# Fitting a nanobody to the zinc uptake regulator

An arginine juts from a helix of the zinc uptake regulator, with a tyrosine beside it and an aspartate one turn along. Our target, a Fur family transcriptional regulator from Pseudomonadota, thus offers positive charge, negative charge and an aromatic ring in one small patch.

Target sequence: MSVDIEQIIKKSREVCASAGTKLTHKRKNVLMVLLASATPLSAYEIVDRYKAQFQESLPVMSVYRMLDFLIQEKLVHKLETAGQYMSCAHIACDHQHETPQFLICDRCGSVKEVGIKKRIIEELERSIQSTGFMLAQKQLELHGVCEHCQSHPA

Starting nanobody: QVQLQESGGGLVQAGGSLRLSCAASGQTFRIVNMGWFRQAPGKEREFVALISGRNGLTYYADSVQGRFTISRDNAETTVYLQMNSLKPEDTAVYYCAADVNDYNDDSDDFDYWGQGTQVTVSS

Predicted structure:
């Protein structure tokens, strides 16, 4: 895991540099906390894990500002319904990305990021718009049961 | 330079609501974040809410989550704090704050501060 993390951090710095911004030491450390987590984390959970991993406390407001930066740089995603954050699965990818959608397992809490074709999202929007409703966001958070939990019924 | 002016404070009974406003003026194009802080007598100043100038996302302290809403009017660079279901422990001076420095995210010190507006919640 540590080798993969180092390559992801290197790519993250390149993404920031090409956007004219900087992945500072503390911004990098917040990203590392998220990369090491198997599940999404709240801002307060990030504070706790940051302290455990780096032996340094951050005010939660600082974590929110760093998350806001990381989201703008598309290195982190916010899961709106849970108020939680996760690293982008595609930071180290060199291919074009579709709009990410999130598959949330109701059994174990795991979250899988998937790409859905733009045409499908546009068709969904048209169907909803015909009712007079306007979507506030195009990011879907879909609930279900992951492959592992399907294989191991409760 | 950026100047911040708060308004909307006052006395309200528990369970009531208030809406605070913060008007920014001067070099407002430089602002990257705006937020609200509060300081009760004898306590340190604490974070209440933040709204991002980058993407409009909002962030809240646990103590106010679900009761307070931060929003902004981009046309006037005014930020609002809608405070519902107010409790006596919400009594404090509320300060508006703004960041213009992209790298000032690792401290609780903002670049510009308002003078504060008193909110008093009676039981």
């Amino acid at each position: 895991m540590s080798v993969d993390i180092e390559q992801i951090i290197k790519k993250s710095r390149e993404v920031c540099a090409s956007a004219g911004t900087k992945l500072t030491h503390k911004r990098k450390n917040v990203l590392m906390v998220l990369l090491a987590s198997a599940t999404p984390l709240s801002a307060y959970e990030i504070v706790d894990r940051y302290k455990a991993q780096f032996q340094e406390s951050l005010p939660v407001m600082s974590v929110y500002r760093m998350l806001d930066f990381l989201i703008q740089e598309k290195l982190v995603h916010k899961l709106e319904t849970a108020g939680q954050y996760m690293s982008c699965a595609h930071i180290a990818c060199d291919h074009q990305h579709e709009t990410p959608q999130f598959l949330i397992c109701d059994r174990c809490g795991s979250v899988k990021e998937v790409g859905i074709k733009k045409r499908i999202i546009e068709e969904l929007e048209r169907s909803i718009q015909s009712t007079g409703f306007m979507l506030a966001q195009k990011q879907l958070e879909l609930h279900g049961v992951c492959e592992h939990c399907q294989s191991h019924p409760a | 330079q950026v100047q911040l002016q708060e308004s909307g404070g006052g006395l309200v009974q528990a369970g009531g609501s208030l809406r605070l406003s913060c008007a920014a003026s001067g070099q407002t194009f430089r602002i990257v974040n705006m937020g609200w802080f509060r300081q009760a007598p004898g306590k340190e100043r604490e974070f209440v809410a933040l709204i991002s100038g980058r993407n409009g996302l909002t962030y809240y302290a646990d103590s106010v989550q679900g009761r307070f809403t931060i929003s902004r009017d981009n046309a006037e660079t005014t930020v609002y704090l809608q405070m519902n279901s107010l409790k006596p422990e919400d009594t404090a001076v509320y300060y508006c704050a703004a960041d213009v420095n992209d790298y000032n995210d690792d401290s609780d010190d903002f670049d510009y501060w308002g003078q504060g507006t008193q909110v008093t919640v009676s039981s």

Every structure and outcome here is computed, and none comes from a measurement. Residues are numbered sequentially along each chain, without an antibody numbering scheme.

At the start, the binder's CDR2 loop gathers around the target's Asp68, its acidic CDR3 loop faces the target's Lys26, Arg27 and Arg65, and its framework covers the target's Met61 and Tyr64. Each design makes swaps in the best binder so far, called the parent, and is compared with it.

## 1. Threonine 58 to serine

The binder's Thr58, in CDR2, hydrogen-bonds through its backbone to the target's Lys78. With serine, computed binding holds steady, and the parent stays. The backbone bond survives, so the missing methyl group probably does little.

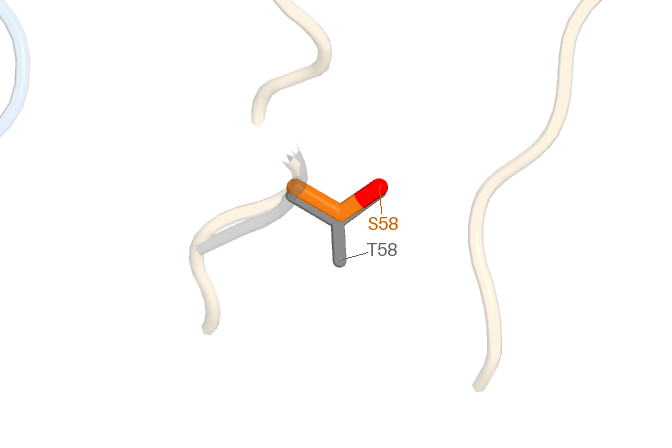
Threonine 58 to serine, with the old side chain gray and the new one orange; target residues, blue in other close-ups, are too distant to appear. The close-ups each come from a single predicted structure, whose polar contacts are dashed; the text counts only contacts that most of the models share.

## 2. Arginine 54 to tyrosine, tyrosine 59 to phenylalanine

In CDR2, Arg54 forms a salt bridge with the target's Asp68, rests against Phe69 and Gln72, and lies near the similarly charged Arg27. The binder's Tyr59 touches the target's Tyr64, Asp68 and Tyr85, hydrogen-bonding to Asp68.

This design scores far below the parent and has no reliable pose. Both swaps remove polar links to the target's Asp68, a plausible cause, though their effects cannot be separated.

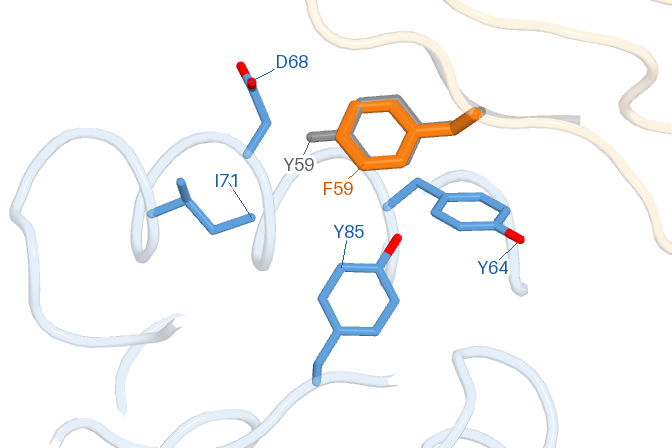
Tyrosine 59 to phenylalanine, beside the target's Tyr64, Asp68, Ile71 and Tyr85.

## 3. Arginine 54 to glycine

This swap removes the side chain that reaches the target's Asp68, Phe69 and Gln72. Computed binding goes down, and the binder cannot be placed confidently. Glycine offers no side chain for packing and may also loosen the loop.

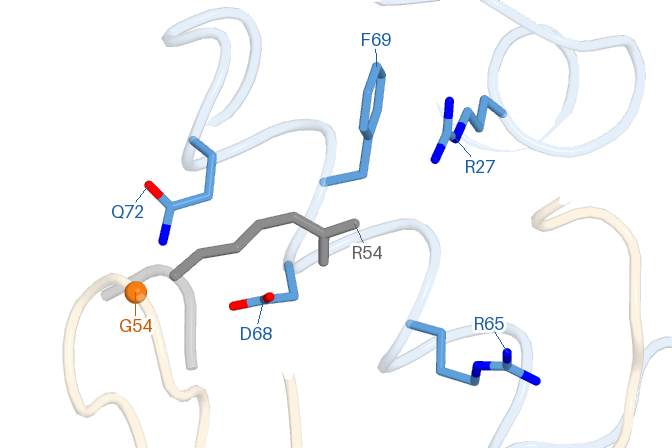
Arginine 54 to glycine, near the target's Arg27, Asp68, Phe69 and Gln72.

## 4. Asparagine 55 to threonine

Asn55, also in CDR2, hydrogen-bonds to the target's Asp68. The threonine version scores above the parent and replaces it. Thr55 keeps the bond and adds packing against the target's Asp68 and Gln72, suggesting that its branched shape fits more snugly.

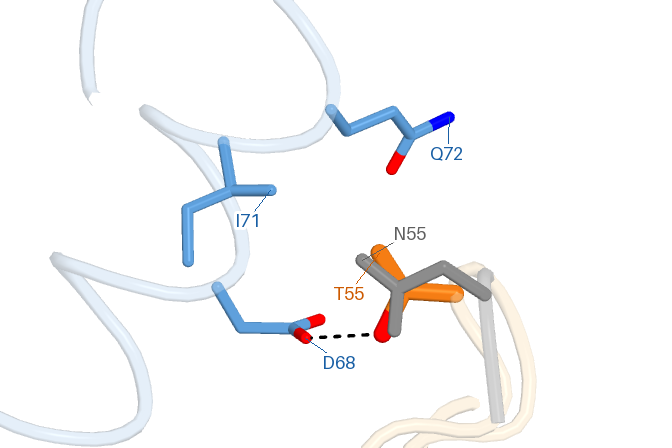
Asparagine 55 to threonine, with the target's Asp68, Ile71 and Gln72.

## 5. Leucine 50 to aspartate, aspartate 102 to threonine

Leu50 in CDR2 only grazes the target's Tyr64 and Arg65, while Asp102 in CDR3 makes a backbone hydrogen bond to the target's Arg27. Computed binding goes down sharply, leaving no trustworthy pose. Burying a charge at position 50 could be costly, as could removing one near an arginine, but neither swap is tested alone.

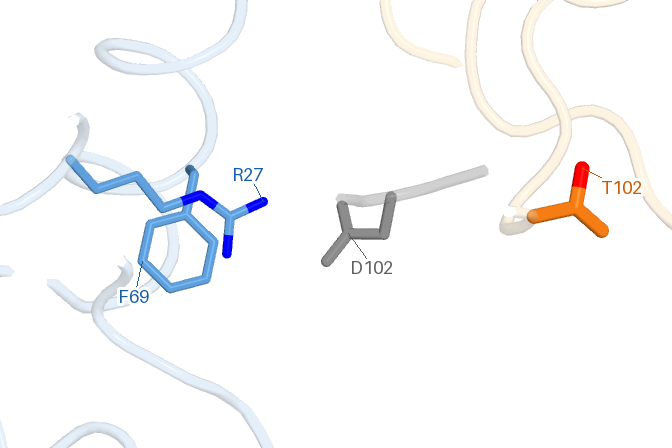
Aspartate 102 to threonine, laid onto the parent's pose beside the target's Arg27 and Phe69.

## 6. Arginine 54 to lysine, tyrosine 59 to phenylalanine

In this parent, Arg54 leans on the target's Gln72. The binder's Tyr59 lies against the target's Tyr64 and Asp68, hydrogen-bonding to the latter. The pair of swaps scores below the parent.

Lys54 keeps the arginine's contact, and Phe59 keeps the ring's packing while reaching the target's Tyr85. Losing the hydroxyl bond may be the cost, although the lysine could contribute, and backbone bonds to the target's Tyr44 and Ser62 also disappear.

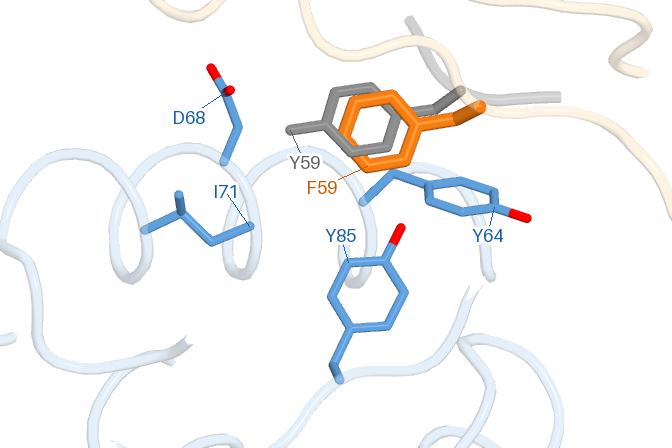
Tyrosine 59 to phenylalanine, among the target's Tyr64, Asp68, Ile71 and Tyr85.

## 7. Tyrosine 59 to arginine

The binder's ring against the target's Tyr64 and Asp68 gives way to a positive side chain that could pair with the aspartate. The design scores far below the parent, with no dependable pose. A flexible, charged chain apparently cannot stand in for a rigid ring with a well-placed hydroxyl.

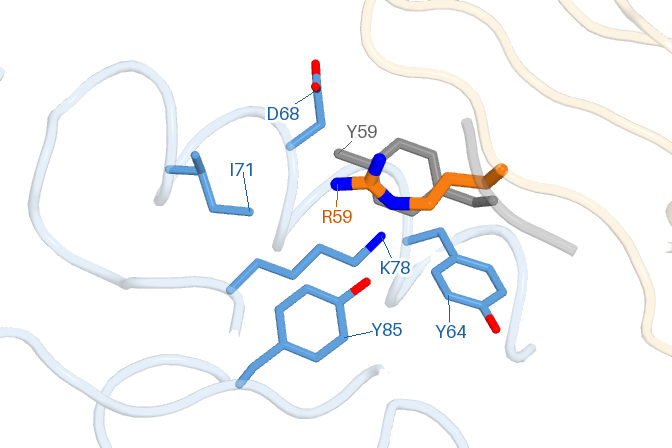
Tyrosine 59 to arginine, near the target's Tyr64, Asp68, Lys78 and Tyr85.

## 8. Aspartate 99 to tyrosine

Asp99 in CDR3 forms a salt bridge with the target's Arg65. With tyrosine there, computed binding goes up, and this becomes the parent.

Tyr99 lies against that same arginine, while the binder's Asp106 and Asp108 gain polar contacts with the target's Lys26, and Asp108 also bonds to the target's Ser62. Some other CDR3 contacts lapse, so the gain may reflect the loop resettling as much as the ring itself.

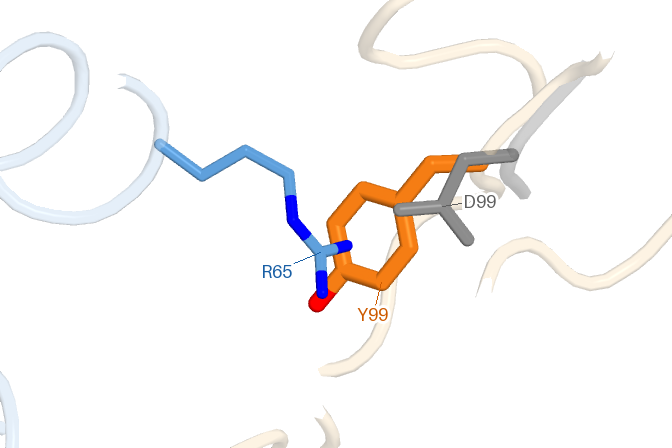
Aspartate 99 to tyrosine, next to the target's Arg65.

## 9. Asparagine 33 to phenylalanine, aspartate 105 to alanine

Asn33 in CDR1 hardly reaches the target's Arg65 and Asp68, and Asp105 in CDR3 now just brushes the target's Thr24 and Arg27. This design scores above the parent, and both swaps carry forward.

Phe33 presses against the target's Arg65 and Asp68. That arginine also gains bonds to the binder's Tyr99, Asp108 and the backbone of Ala105, while losing touch with the binder's Phe110. Filling a gap and reshaping CDR3 are both plausible benefits, and neither swap can take sole credit.

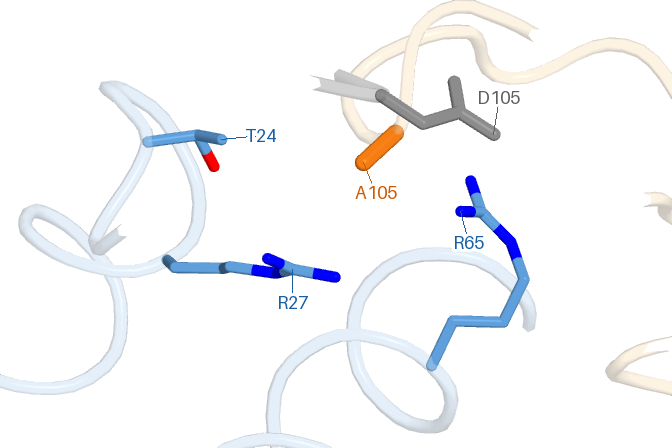
Aspartate 105 to alanine, with the target's Thr24, Arg27 and Arg65.

## 10. Tyrosine 59 to aspartate

The binder's Tyr59 still touches the target's Tyr64 and bonds to Asp68. Aspartate sends computed binding far down, and the pose becomes uncertain. It probably gives up the ring's packing while bringing negative charge toward the target's own aspartate.

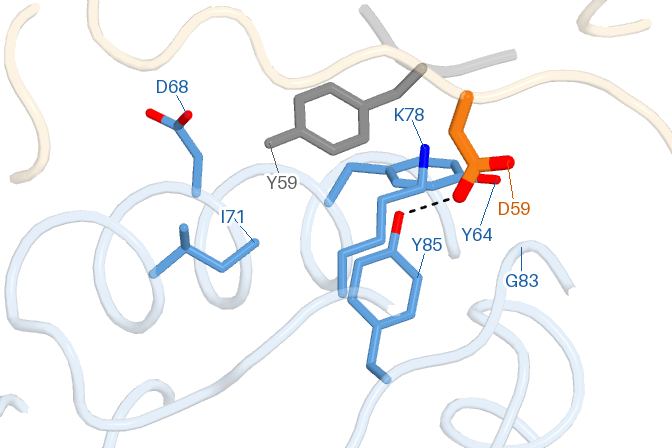
Tyrosine 59 to aspartate, near the target's Tyr64, Asp68, Lys78 and Tyr85.

## 11. Aspartate 108 to asparagine

Asp108 in CDR3 forms salt bridges with the target's Lys26 and Arg65, touches Pro59 and hydrogen-bonds to Ser62. Its neutral counterpart scores level with the parent, which is retained. Asn108 hydrogen-bonds to the target's Lys26 and Ser62 and still meets Pro59, so the charge seems dispensable.

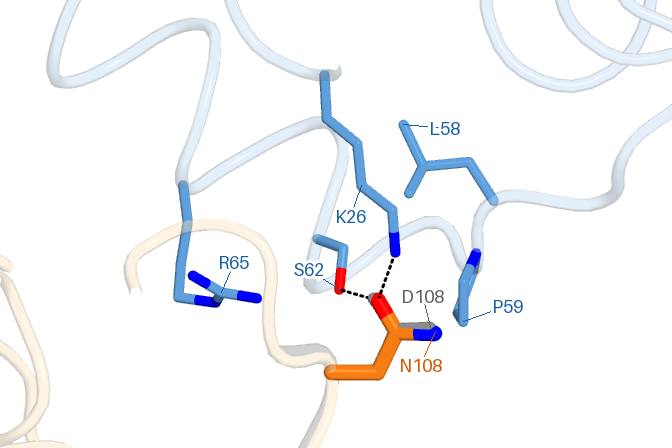
Aspartate 108 to asparagine, amid the target's Lys26, Pro59, Ser62 and Arg65.

## 12. Tyrosine 59 to leucine

A branched hydrocarbon replaces the ring that meets the target's Tyr64 and Asp68. The result scores below the parent. Leu59 settles against the target's Val60, Met61 and Tyr64 but misses Asp68, and the binder's Phe47 loses some packing. Hydrophobic bulk appears to do only part of tyrosine's job.

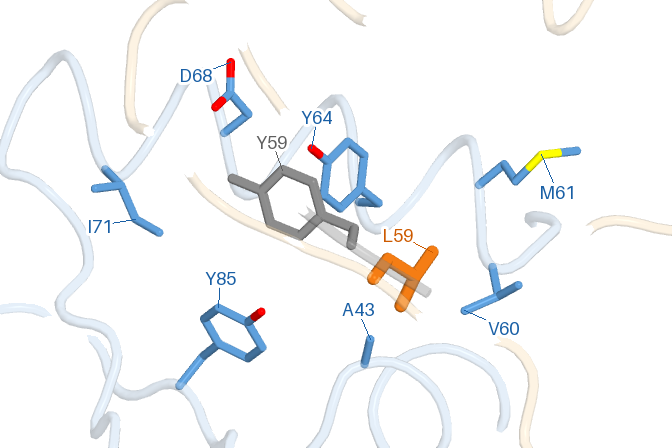
Tyrosine 59 to leucine, with the target's Val60, Met61, Tyr64 and Asp68.

## 13. Arginine 54 to isoleucine

In the current parent, Arg54 again pairs with the target's Asp68, touches Phe69 and Gln72, and sits near Arg27. Computed binding barely moves with isoleucine, and the swap is not kept.

Ile54 retains only the packing against the target's Gln72. That may be enough, or relief from charge repulsion may offset the lost salt bridge.

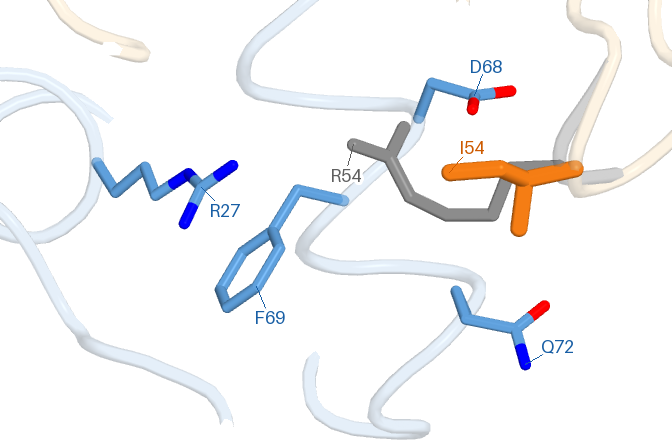
Arginine 54 to isoleucine, beside the target's Arg27, Asp68, Phe69 and Gln72.

## 14. Tyrosine 99 to aspartate

This swap reverses design 8, removing a tyrosine that now both packs against and hydrogen-bonds to the target's Arg65. It scores about the same as the parent, so Tyr99 stays.

Asp99 restores its salt bridge, and the binder's Phe110 returns to the target's Met61 and Arg65, while the binder's Ala105 and Asp108 lose their bonds to that arginine. Tyrosine's earlier advantage seems to depend on context, since positions 33 and 105 have changed in between.

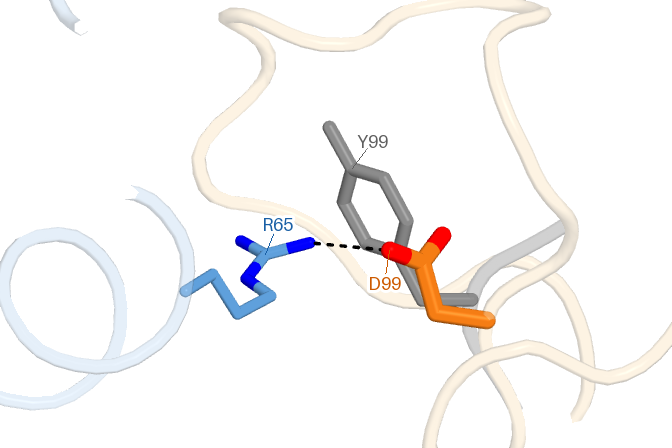
Tyrosine 99 to aspartate, facing the target's Arg65.

## 15. Tyrosine 99 to phenylalanine

Here the binder keeps its ring against the target's Arg65 but loses the hydrogen-bonding hydroxyl. Computed binding is essentially unchanged, and the parent stands. The binder's Phe99 and Phe110 both lie against the arginine, perhaps making up for that bond and a lost salt bridge from the binder's Asp108.

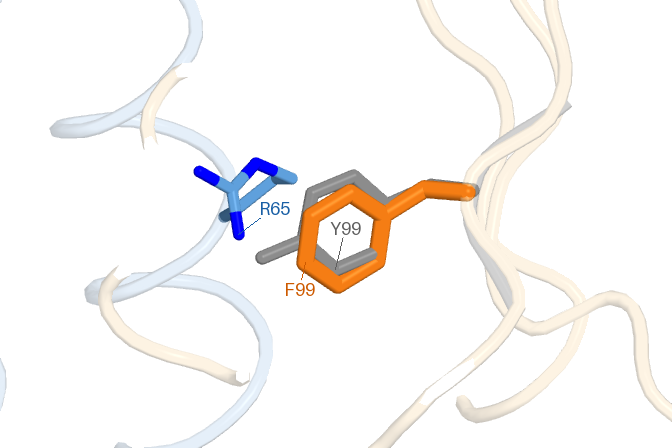
Tyrosine 99 to phenylalanine, alongside the target's Arg65.

## 16. Leucine 57 to isoleucine

Leu57 in CDR2 rests on the target's Ile71. Its isomer scores on a par with the parent and is not adopted. Ile57 makes the same contact, suggesting that either hydrophobic shape serves.

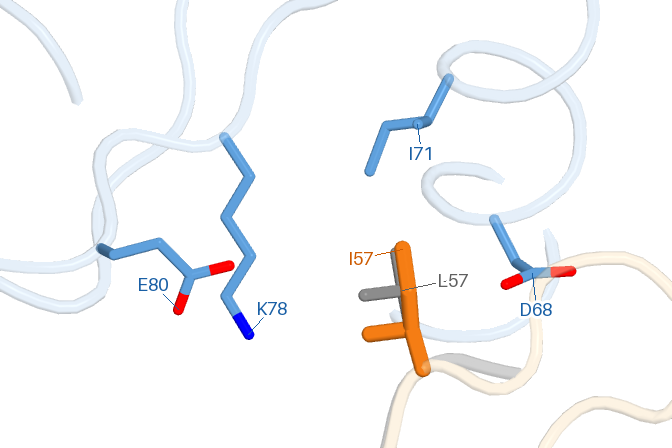
Leucine 57 to isoleucine, near the target's Asp68, Ile71, Lys78 and Glu80.

## 17. Serine 52 to arginine

Ser52 in CDR2 hydrogen-bonds to the target's Asp68. With arginine in its place, computed binding goes down.

Arg52 forms a salt bridge with that aspartate and bonds to the target's Gln72, but the binder's Arg54 loses its hold on the target's Asp68 and Phe69. The two long arginines probably compete for space and for one partner.

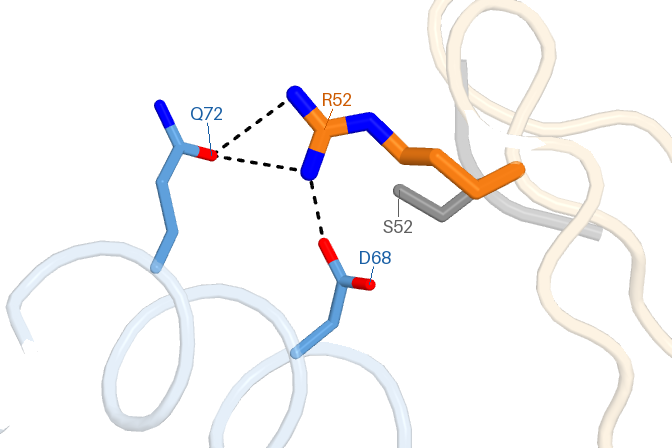
Serine 52 to arginine, with the target's Asp68 and Gln72.

## 18. Leucine 50 to isoleucine, alanine 105 to lysine

The binder's Leu50 skims the target's Met61, Tyr64 and Arg65, and the binder's Ala105 bonds to that arginine through its backbone. Together the swaps leave computed binding about level, and neither is kept.

Ile50 is as lightly engaged as leucine. Lys105 loses the backbone bond and only grazes the target's Thr24, but the binder's Tyr103 and Asn104 gain bonds to the target's Arg27 and Lys22, respectively, which may compensate.

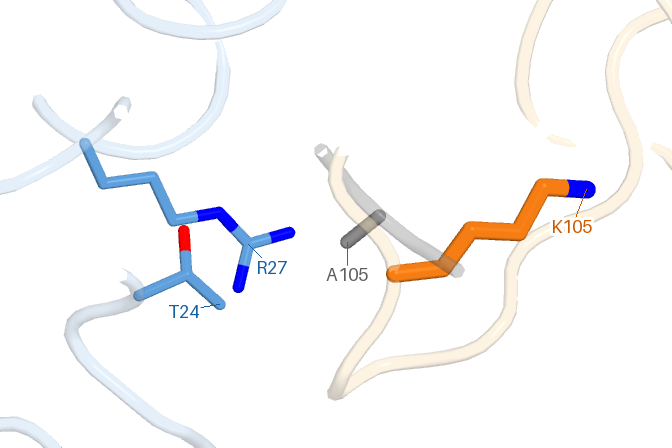
Alanine 105 to lysine, near the target's Thr24 and Arg27.

## The best design

Design 9 is the best overall and scores far above the starting nanobody. It carries asparagine 33 to phenylalanine, asparagine 55 to threonine, aspartate 99 to tyrosine and aspartate 105 to alanine, and its interface is predicted with confidence.

Final sequence: QVQLQESGGGLVQAGGSLRLSCAASGQTFRIVFMGWFRQAPGKEREFVALISGRTGLTYYADSVQGRFTISRDNAETTVYLQMNSLKPEDTAVYYCAAYVNDYNADSDDFDYWGQGTQVTVSS

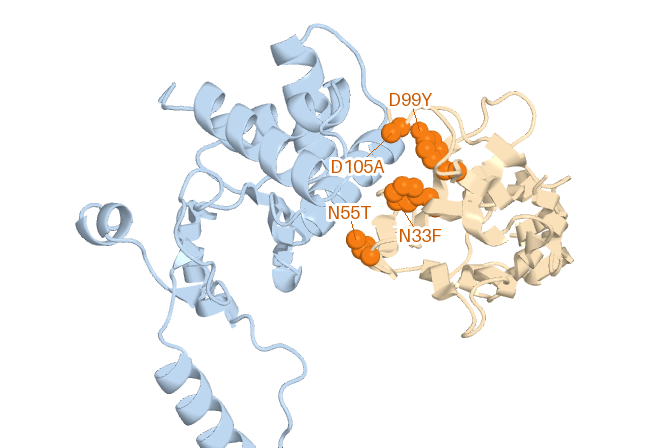
The whole final complex, with the target pale blue, the binder pale orange and the side chains that differ from the start as orange spheres.

## What this target wants from a binder

The predictions favor a CDR2 that surrounds the target's Asp68 with hydroxyl groups, from Ser52, Thr55 and Tyr59. The evidence is strongest for Tyr59, whose ring also meets the target's Tyr64: every design replacing it scores lower, although phenylalanine is never tested alone. Binder position 54 seems to need a side chain that reaches the target's Gln72, charged or not, and position 57 accepts leucine or isoleucine against the target's Ile71.

Around the target's Arg65, the favored arrangement mixes packing with polar bonds. The binder's Phe33 and Ala105 improve computed binding as a pair, and with them present, position 99 accepts tyrosine, phenylalanine or aspartate. Position 108 can meet the target's Lys26 and Ser62 with an acid or an amide. The framework's Phe37 and Phe47 cover the target's Met61, though no swap tests them.

The predictions argue against charge at binder position 59, glycine at 54, arginine at 52 alongside Arg54, and the combination of aspartate at 50 with threonine at 102. Overall, they favor close packing and well-placed hydrogen bonds over simply matching opposite charges.